# Side chains at the interface of a minibinder and an HU domain-containing protein

Target, an HU domain-containing protein (possibly one domain of it): MATIRETILEYPSIEDMESFLDKVVFVKRGINPEAECTTENMKQVGLCVADTYAMLVNSQDFSENKLSITHPRSFYVQTAKQLYIENGEPEKAGKLGKRIIIKGKAGNRW

Starting minibinder, 77 residues: FIKAMALALPQNVRTTRRIIRQGPPDARPIFQVMMPQIRRHIRRARRAPPEVREEARRFIRMAHRMMRELRRVLHSQ

Predicted complex (target, then binder):
Amino acid sequence: MATIRETILEYPSIEDMESFLDKVVFVKRGINPEAECTTENMKQVGLCVADTYAMLVNSQDFSENKLSITHPRSFYVQTAKQLYIENGEPEKAGKLGKRIIIKGKAGNRW
Amino acid sequence: FIKAMALALPQNVRTTRRIIRQGPPDARPIFQVMMPQIRRHIRRARRAPPEVREEARRFIRMAHRMMRELRRVLHSQ
């Protein structure tokens, strides 16, 4: 049987971001990554992958090293948007790719 | 792990098809990332242990279907 963690790790580039998954995504969504992954809970897998790709796109997306990996930003943006839409969180797809204005006061600094 | 790949790939196929139908016209980045990933999974599946060999064969067929869809999308642009 495959766990949710094992299933998520099979998405492109996710294995490089497992620490972010563990520290942020699984905690925020209340997901037990060691639970058995089934066709019924694949929605949660899709949302976790989308969160991870969204963070990648927003964090350090244009360092020279990462630009030489070619234009994967469009892959991550488009895939995250579609995963949000098809798994019931289309509002997050709408925010992805837009400028993020730092509030400065609210402590929403991640 | 073959079972994890067999669960993940069907969602990848669905997501890719929806991007193509609804999303932006640029499929090249999707092709560039997904094709090598699928090829790596196929190589891993060919080396699967006996207890998951039947699952590995099903995965390989699904993976080839995905590669065909990606090529079709790229050619339609």
């Amino acid at each position: 049987m495959a766990t949710i963690r094992e299933t998520i790790l099979e998405y492109p580039s996710i294995e490089d971001m497992e620490s972010f998954l563990d520290k942020v995504v699984f905690v925020k969504r209340g997901i037990n990554p060691e639970a058995e992954c089934t066709t019924e809970n694949m929605k949660q897998v899709g949302l976790c992958v989308a969160d991870t790709y969204a963070m990648l796109v927003n964090s350090q997306d244009f360092s020279e090293n990462k630009l030489s990996i070619t234009h994967p930003r469009s892959f991550y943006v488009q895939t995250a948007k579609q995963l949000y839409i098809e798994n019931g969180e289309p509002e997050k797809a709408g925010k992805l790719g837009k400028r993020i204005i730092i509030k400065g006061k609210a402590g929403n600094r991640w | 792990f073959i079972k994890a790949m067999a669960l993940a790939l069907p969602q990848n196929v669905r997501t890719t098809r929806r991007i193509i139908r609804q999303g932006p016209p640029d499929a090249r980045p999707i092709f560039q990332v997904m094709m090598p990933q699928i090829r790596r999974h196929i190589r891993r599946a060919r080396r699967a242990p006996p207890e998951v060999r039947e699952e590995a064969r099903r995965f390989i067929r699904m993976a080839h279907r995905m590669m065909r869809e990606l090529r079709r999308v790229l050619h339609s642009q």

The binder's first helix runs from target Glu6, Tyr11 and Cys37 to the target helix bearing Gln82, Leu83 and Glu86. Its second helix covers target Glu10, Pro12 and Phe75. Every structure and binding effect here is computed, not measured. All mutations are in the binder, and each variant is compared with the working design, the best one so far.

## The second helix and the loop before it

Problem: What does valine 33 to isoleucine do in the second helix?

Solution: Predicted affinity falls sharply. Val33 rests on target Pro12 and Phe75, whereas the variant has no reliable modelled placement. A larger beta-branched side chain may fit poorly here.

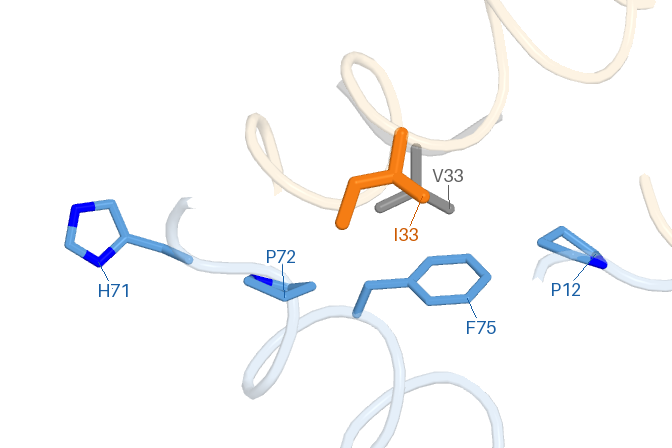
Valine 33 to isoleucine, overlaid on the earlier pose, with the old side chain gray, the new one orange and target residues, including Pro12 and Phe75, blue. The close-ups each come from a single predicted structure, whose polar contacts are dashed; the text counts only contacts that most of the models share.

Problem: How does aspartate 26 to asparagine fare in the loop?

Solution: It is far inferior by the score, and its docking is uncertain. Asp26 only grazes target Gln78, so contacts do not explain the loss; its charge may matter.

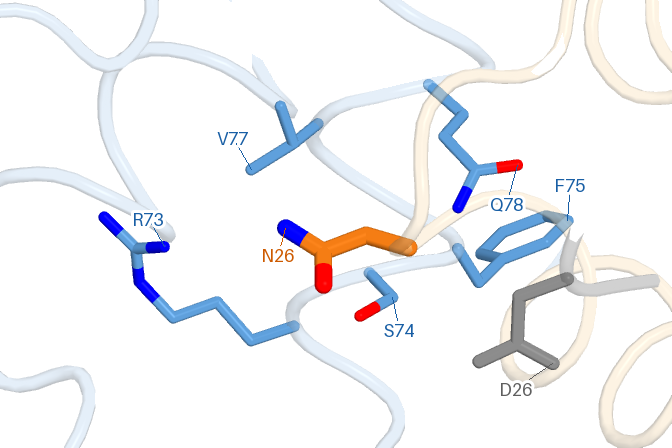
Aspartate 26 to asparagine, overlaid on the earlier pose near target Arg73, Ser74 and Gln78.

## The amino terminus and first helix

Problem: What follows from phenylalanine 1 to valine?

Solution: Computed binding goes up greatly, and this becomes the working design. Neither residue holds a steady target contact, and binder Arg18 loses its packing against target Glu86, so the contacts leave the gain unexplained.

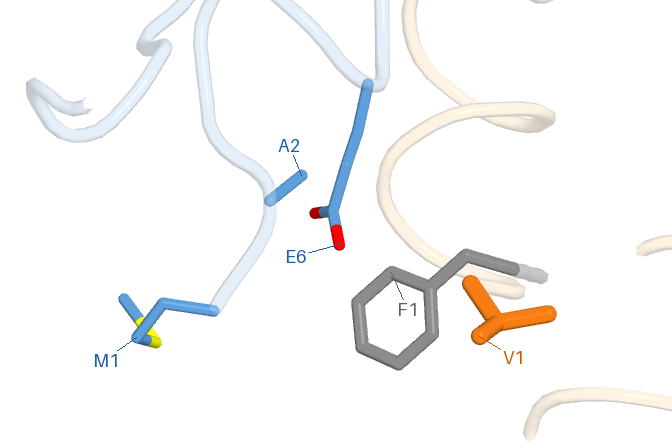
Phenylalanine 1 to valine, near target Met1, Ala2 and Glu6.

Problem: What about leucine 7 to proline with alanine 8 to glutamine?

Solution: The pair is computed to be highly unfavorable. Leu7 lies against target Cys37 and Met42, and Ala8 against target Tyr11, but the variant finds no dependable pose. Proline may disrupt the helix, or glutamine may crowd the interface.

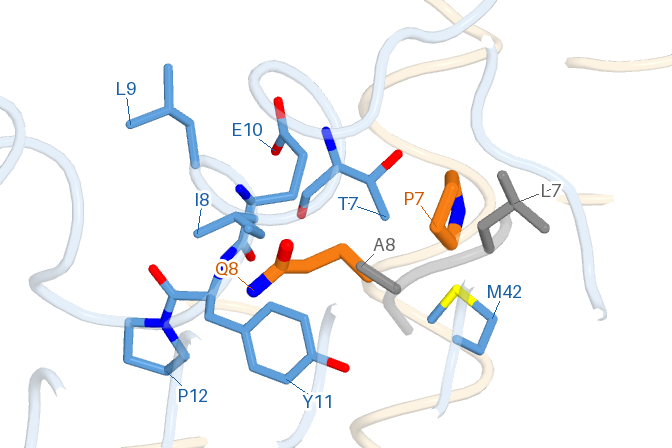
Leucine 7 to proline and alanine 8 to glutamine, overlaid on the earlier pose near target Tyr11 and Met42.

Problem: How does valine 1 to serine compare?

Solution: It is far superior by the score and is carried forward. Valine has no lasting contact, while serine brushes target Ala2, Glu6 and Glu10. A small polar residue plausibly suits this acidic edge better than a hydrophobic one, and may cap the helix.

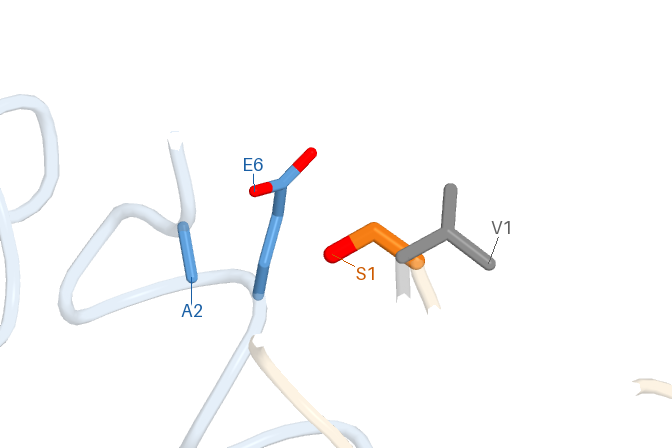
Valine 1 to serine, beside target Ala2 and Glu6.

Problem: What does leucine 7 to glutamine do?

Solution: It is predicted to weaken binding greatly. In the working design Leu7 nestles against target Cys37 and Thr39; with glutamine, no convincing complex emerges. Since glutamine suits helices, lost hydrophobic packing is the likelier cause.

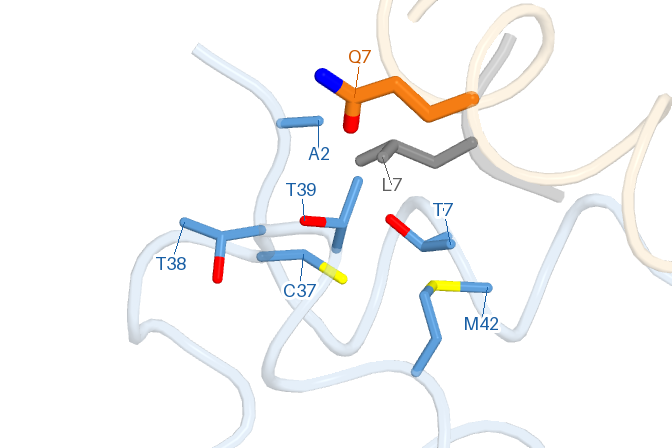
Leucine 7 to glutamine, overlaid on the earlier pose near target Cys37, Thr39 and Met42.

## The third helix

Problem: Does methionine 67 to arginine alter the prediction?

Solution: Computed binding stays about level, and methionine is retained. Neither side chain engages the target, which probably explains the tolerance.

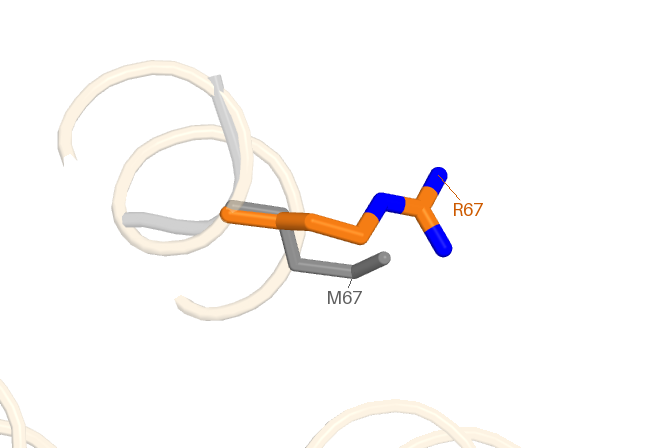
Methionine 67 to arginine, with no target residue near enough to draw.

## Around target Glu10 and Tyr11

Problem: What comes of asparagine 12 to glutamine in the first helix, with histidine 41 to methionine in the second?

Solution: Predicted affinity rises, and both join the working design. Gln12 keeps the packing against target Tyr11 and adds a hydrogen bond to the backbone of target Glu10, perhaps through its longer reach. Met41 lies against that glutamate, replacing histidine's hydrogen bonds to it. Binder Gln11 also gains contact with target Leu83. Neither mutation can be credited alone.

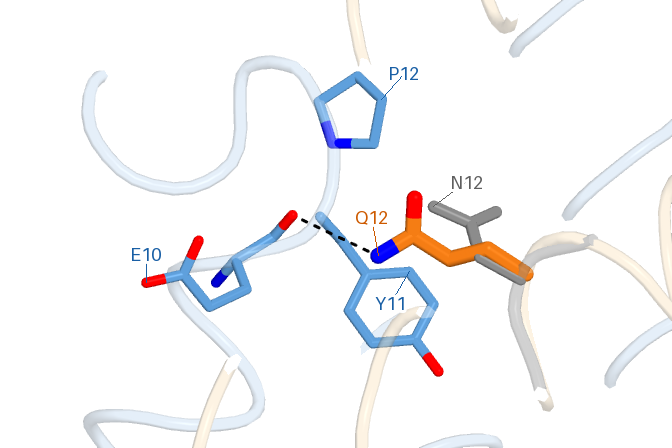
Asparagine 12 to glutamine, beside target Glu10, Tyr11 and Pro12.

Problem: What comes of glutamine 11 to histidine with glutamine 12 to tyrosine?

Solution: Predicted affinity falls, so both glutamines stay. His11 preserves the hydrogen bonds to target Tyr11 and the target Met42 backbone but loses touch with target Leu83. Tyr12 still meets target Tyr11 but gives up the backbone bond to target Glu10, and binder Leu7 leaves target Thr39. Flexible amides may fit better than rings, though either mutation could be responsible.

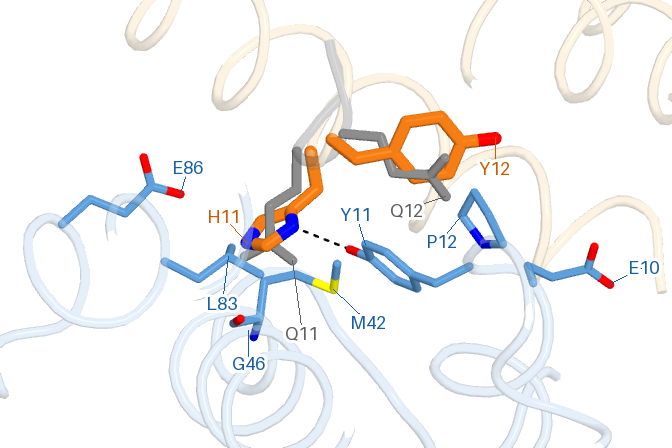
Glutamine 11 to histidine and glutamine 12 to tyrosine, among target Glu10, Tyr11, Met42 and Leu83.

## Around target Gln78

Problem: How does proline 24 to histidine fare in the loop?

Solution: It is computed to be roughly neutral and is not adopted. Proline has no steady partner in the working design, while histidine touches and hydrogen-bonds to target Gln78. Binder Thr15 trades target Leu83 for Thr79, binder Ile30 gains target Ser74, and binder Val33 loses target Pro12. These shifts may cancel.

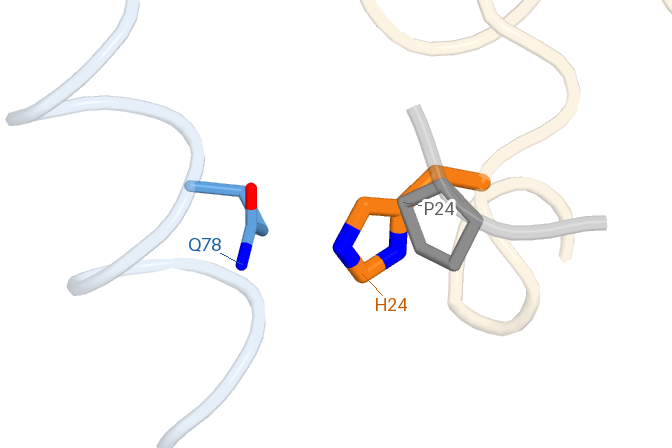
Proline 24 to histidine, beside target Gln78.

Problem: What about isoleucine 19 to asparagine in the first helix?

Solution: Predicted affinity hardly moves, and isoleucine stays. Ile19 spans target Gln78, Thr79 and Gln82. Asparagine keeps only the first, adding a hydrogen bond to its backbone, while binder Thr15 picks up target Thr79. The new contacts may offset the lost packing.

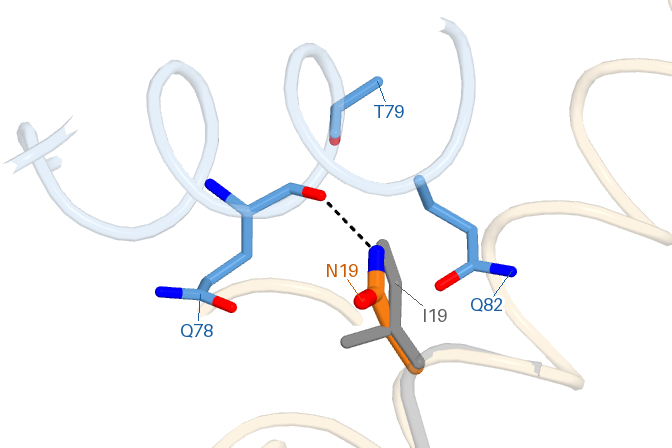
Isoleucine 19 to asparagine, beside target Gln78, Thr79 and Gln82.

## The target's amino-terminal stretch

Problem: What happens with lysine 3 to tryptophan in the first helix and arginine 44 to tyrosine in the second?

Solution: Computed binding goes down steeply. Lys3 touches target Met1 and Arg44 forms a salt bridge with target Glu10, whereas the variant cannot be placed with confidence. Lost positive charge or added bulk, at either position, could be the cause.

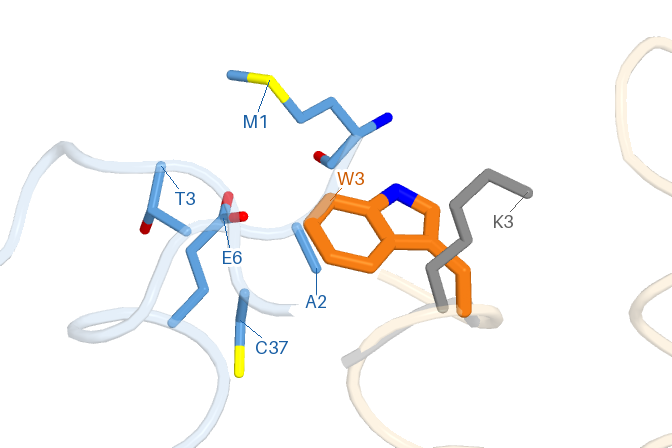
Lysine 3 to tryptophan, overlaid on the earlier pose near target Met1, Ala2 and Glu6.

Problem: What does alanine 4 to glutamate do in the first helix?

Solution: It is computed to be strongly unfavorable, leaving no trustworthy pose. Ala4 sits against target Glu6, so a longer, acidic side chain probably brings crowding and repulsion.

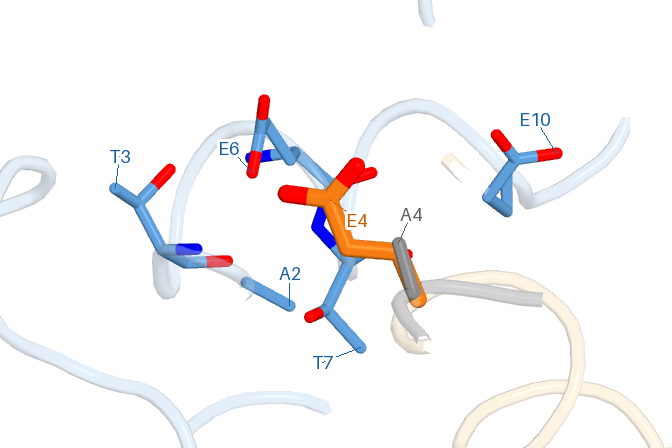
Alanine 4 to glutamate, overlaid on the earlier pose near target Glu6 and Glu10.

## Around target Glu86 and Phe75

Problem: How does arginine 18 to glutamate fare alongside valine 33 to leucine?

Solution: The variant is about equal by the score and is set aside. In the first helix, Glu18 keeps contact with target Gln82 but loses the salt bridge to target Glu86. Leu33 retains target His71 and Phe75 while exchanging target Pro12 for Pro72, and binder Thr15 shifts from target Leu83 to Thr79. Leucine branches farther from the backbone than isoleucine, which may make it easier to accommodate.

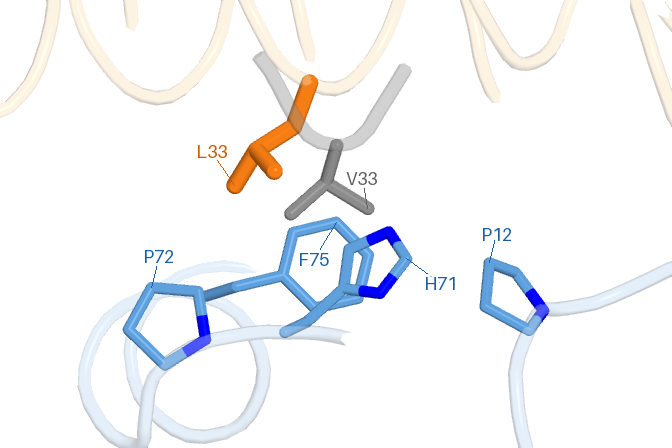
Valine 33 to leucine, among target Pro12, His71, Pro72 and Phe75.

Problem: What does arginine 18 to threonine do?

Solution: Computed binding is essentially unchanged, and arginine stays. Threonine still leans on target Gln82 without bridging to target Glu86, suggesting that the salt bridge adds little.

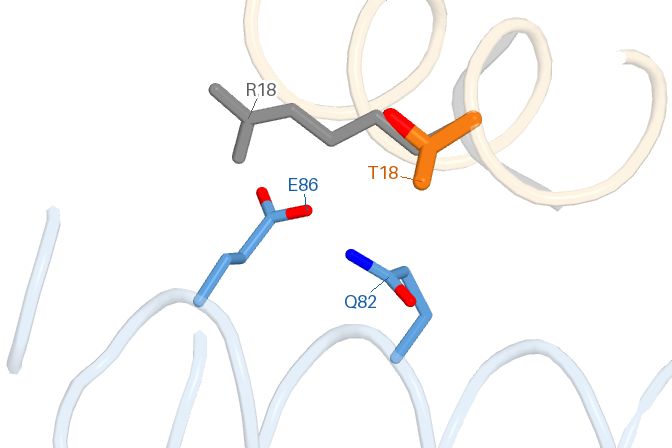
Arginine 18 to threonine, near target Gln82 and Glu86.

Problem: And arginine 18 to asparagine?

Solution: Predicted affinity holds about steady, leaving the working design as it is. Asparagine keeps contact with target Gln82 and replaces the salt bridge to target Glu86 with a hydrogen bond. Positive charge seems dispensable here.

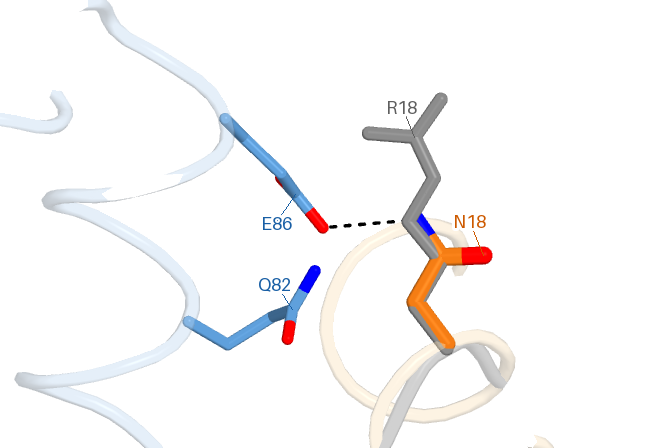
Arginine 18 to asparagine, near target Gln82 and Glu86.

## Around target Ala2 and Glu6

Problem: What follows from lysine 3 to arginine?

Solution: The two are comparable by the score, so lysine remains. Contact moves from target Met1 to Ala2, and one long, positive side chain apparently serves as well as the other.

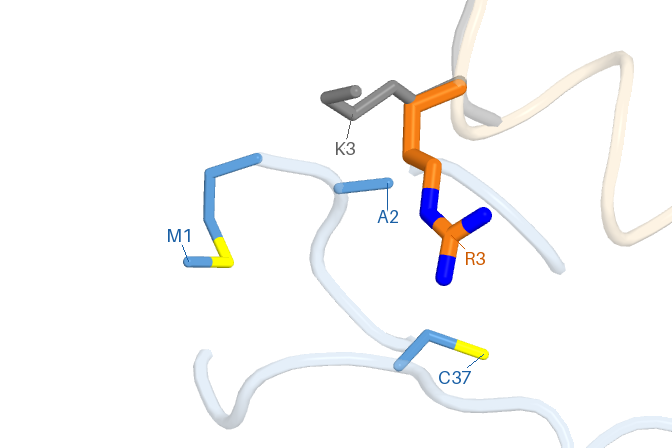
Lysine 3 to arginine, near target Met1, Ala2 and Cys37.

Problem: How does alanine 4 to isoleucine compare?

Solution: It is predicted to weaken binding. Isoleucine keeps alanine's contact with target Glu6 and adds target Ala2 and Glu10, but binder Lys3, Met5 and Leu7 lose target Met1, Glu10 and Thr39, respectively. As with glutamate, the side chain may be too large for the helix to sit close.

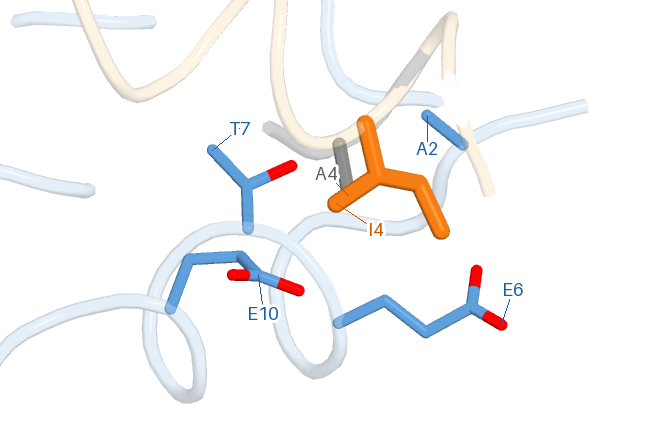
Alanine 4 to isoleucine, among target Ala2, Glu6 and Glu10.

## The whole interface

The best design carries phenylalanine 1 to serine, asparagine 12 to glutamine and histidine 41 to methionine, and is far superior to the start by the score.

Its sequence: SIKAMALALPQQVRTTRRIIRQGPPDARPIFQVMMPQIRRMIRRARRAPPEVREEARRFIRMAHRMMRELRRVLHSQ

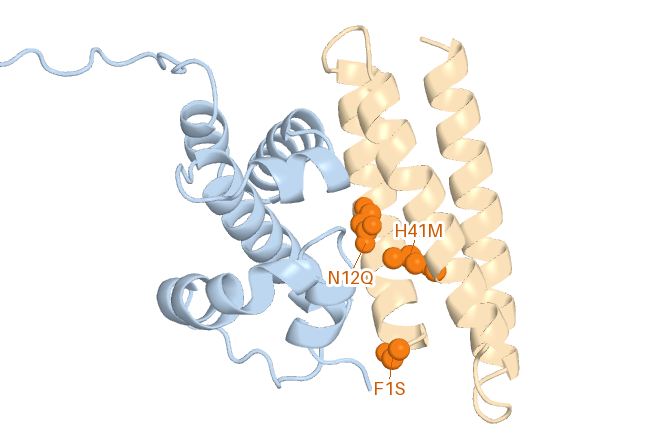
The final complex, with the target pale blue, the binder pale orange and side chains that differ from the start as orange spheres.

The predictions favor a closely seated first helix, with small Ala4 against target Glu6 and hydrophobic Leu7 against target Cys37 and Thr39. Binder Gln11 and Gln12 supply flexible amides that hydrogen-bond to target Tyr11 and the backbones of target Met42 and Glu10. On the second helix, the favored design sets hydrophobic Ile30 and Val33 on target Phe75, and surrounds target Glu10 with binder Gln37, Met41 and Arg44, though not all are tested individually.

At the binder's edges, the predictions prefer serine at position 1 and aspartate at 26, while positions 18, 19, 24 and 67 tolerate the substitutions tried. They argue against bulk or negative charge at 4, glutamine at 7 and isoleucine at 33. They also disfavor proline at 7 paired with glutamine at 8, and paired aromatic replacements at 11 and 12 or at 3 and 44.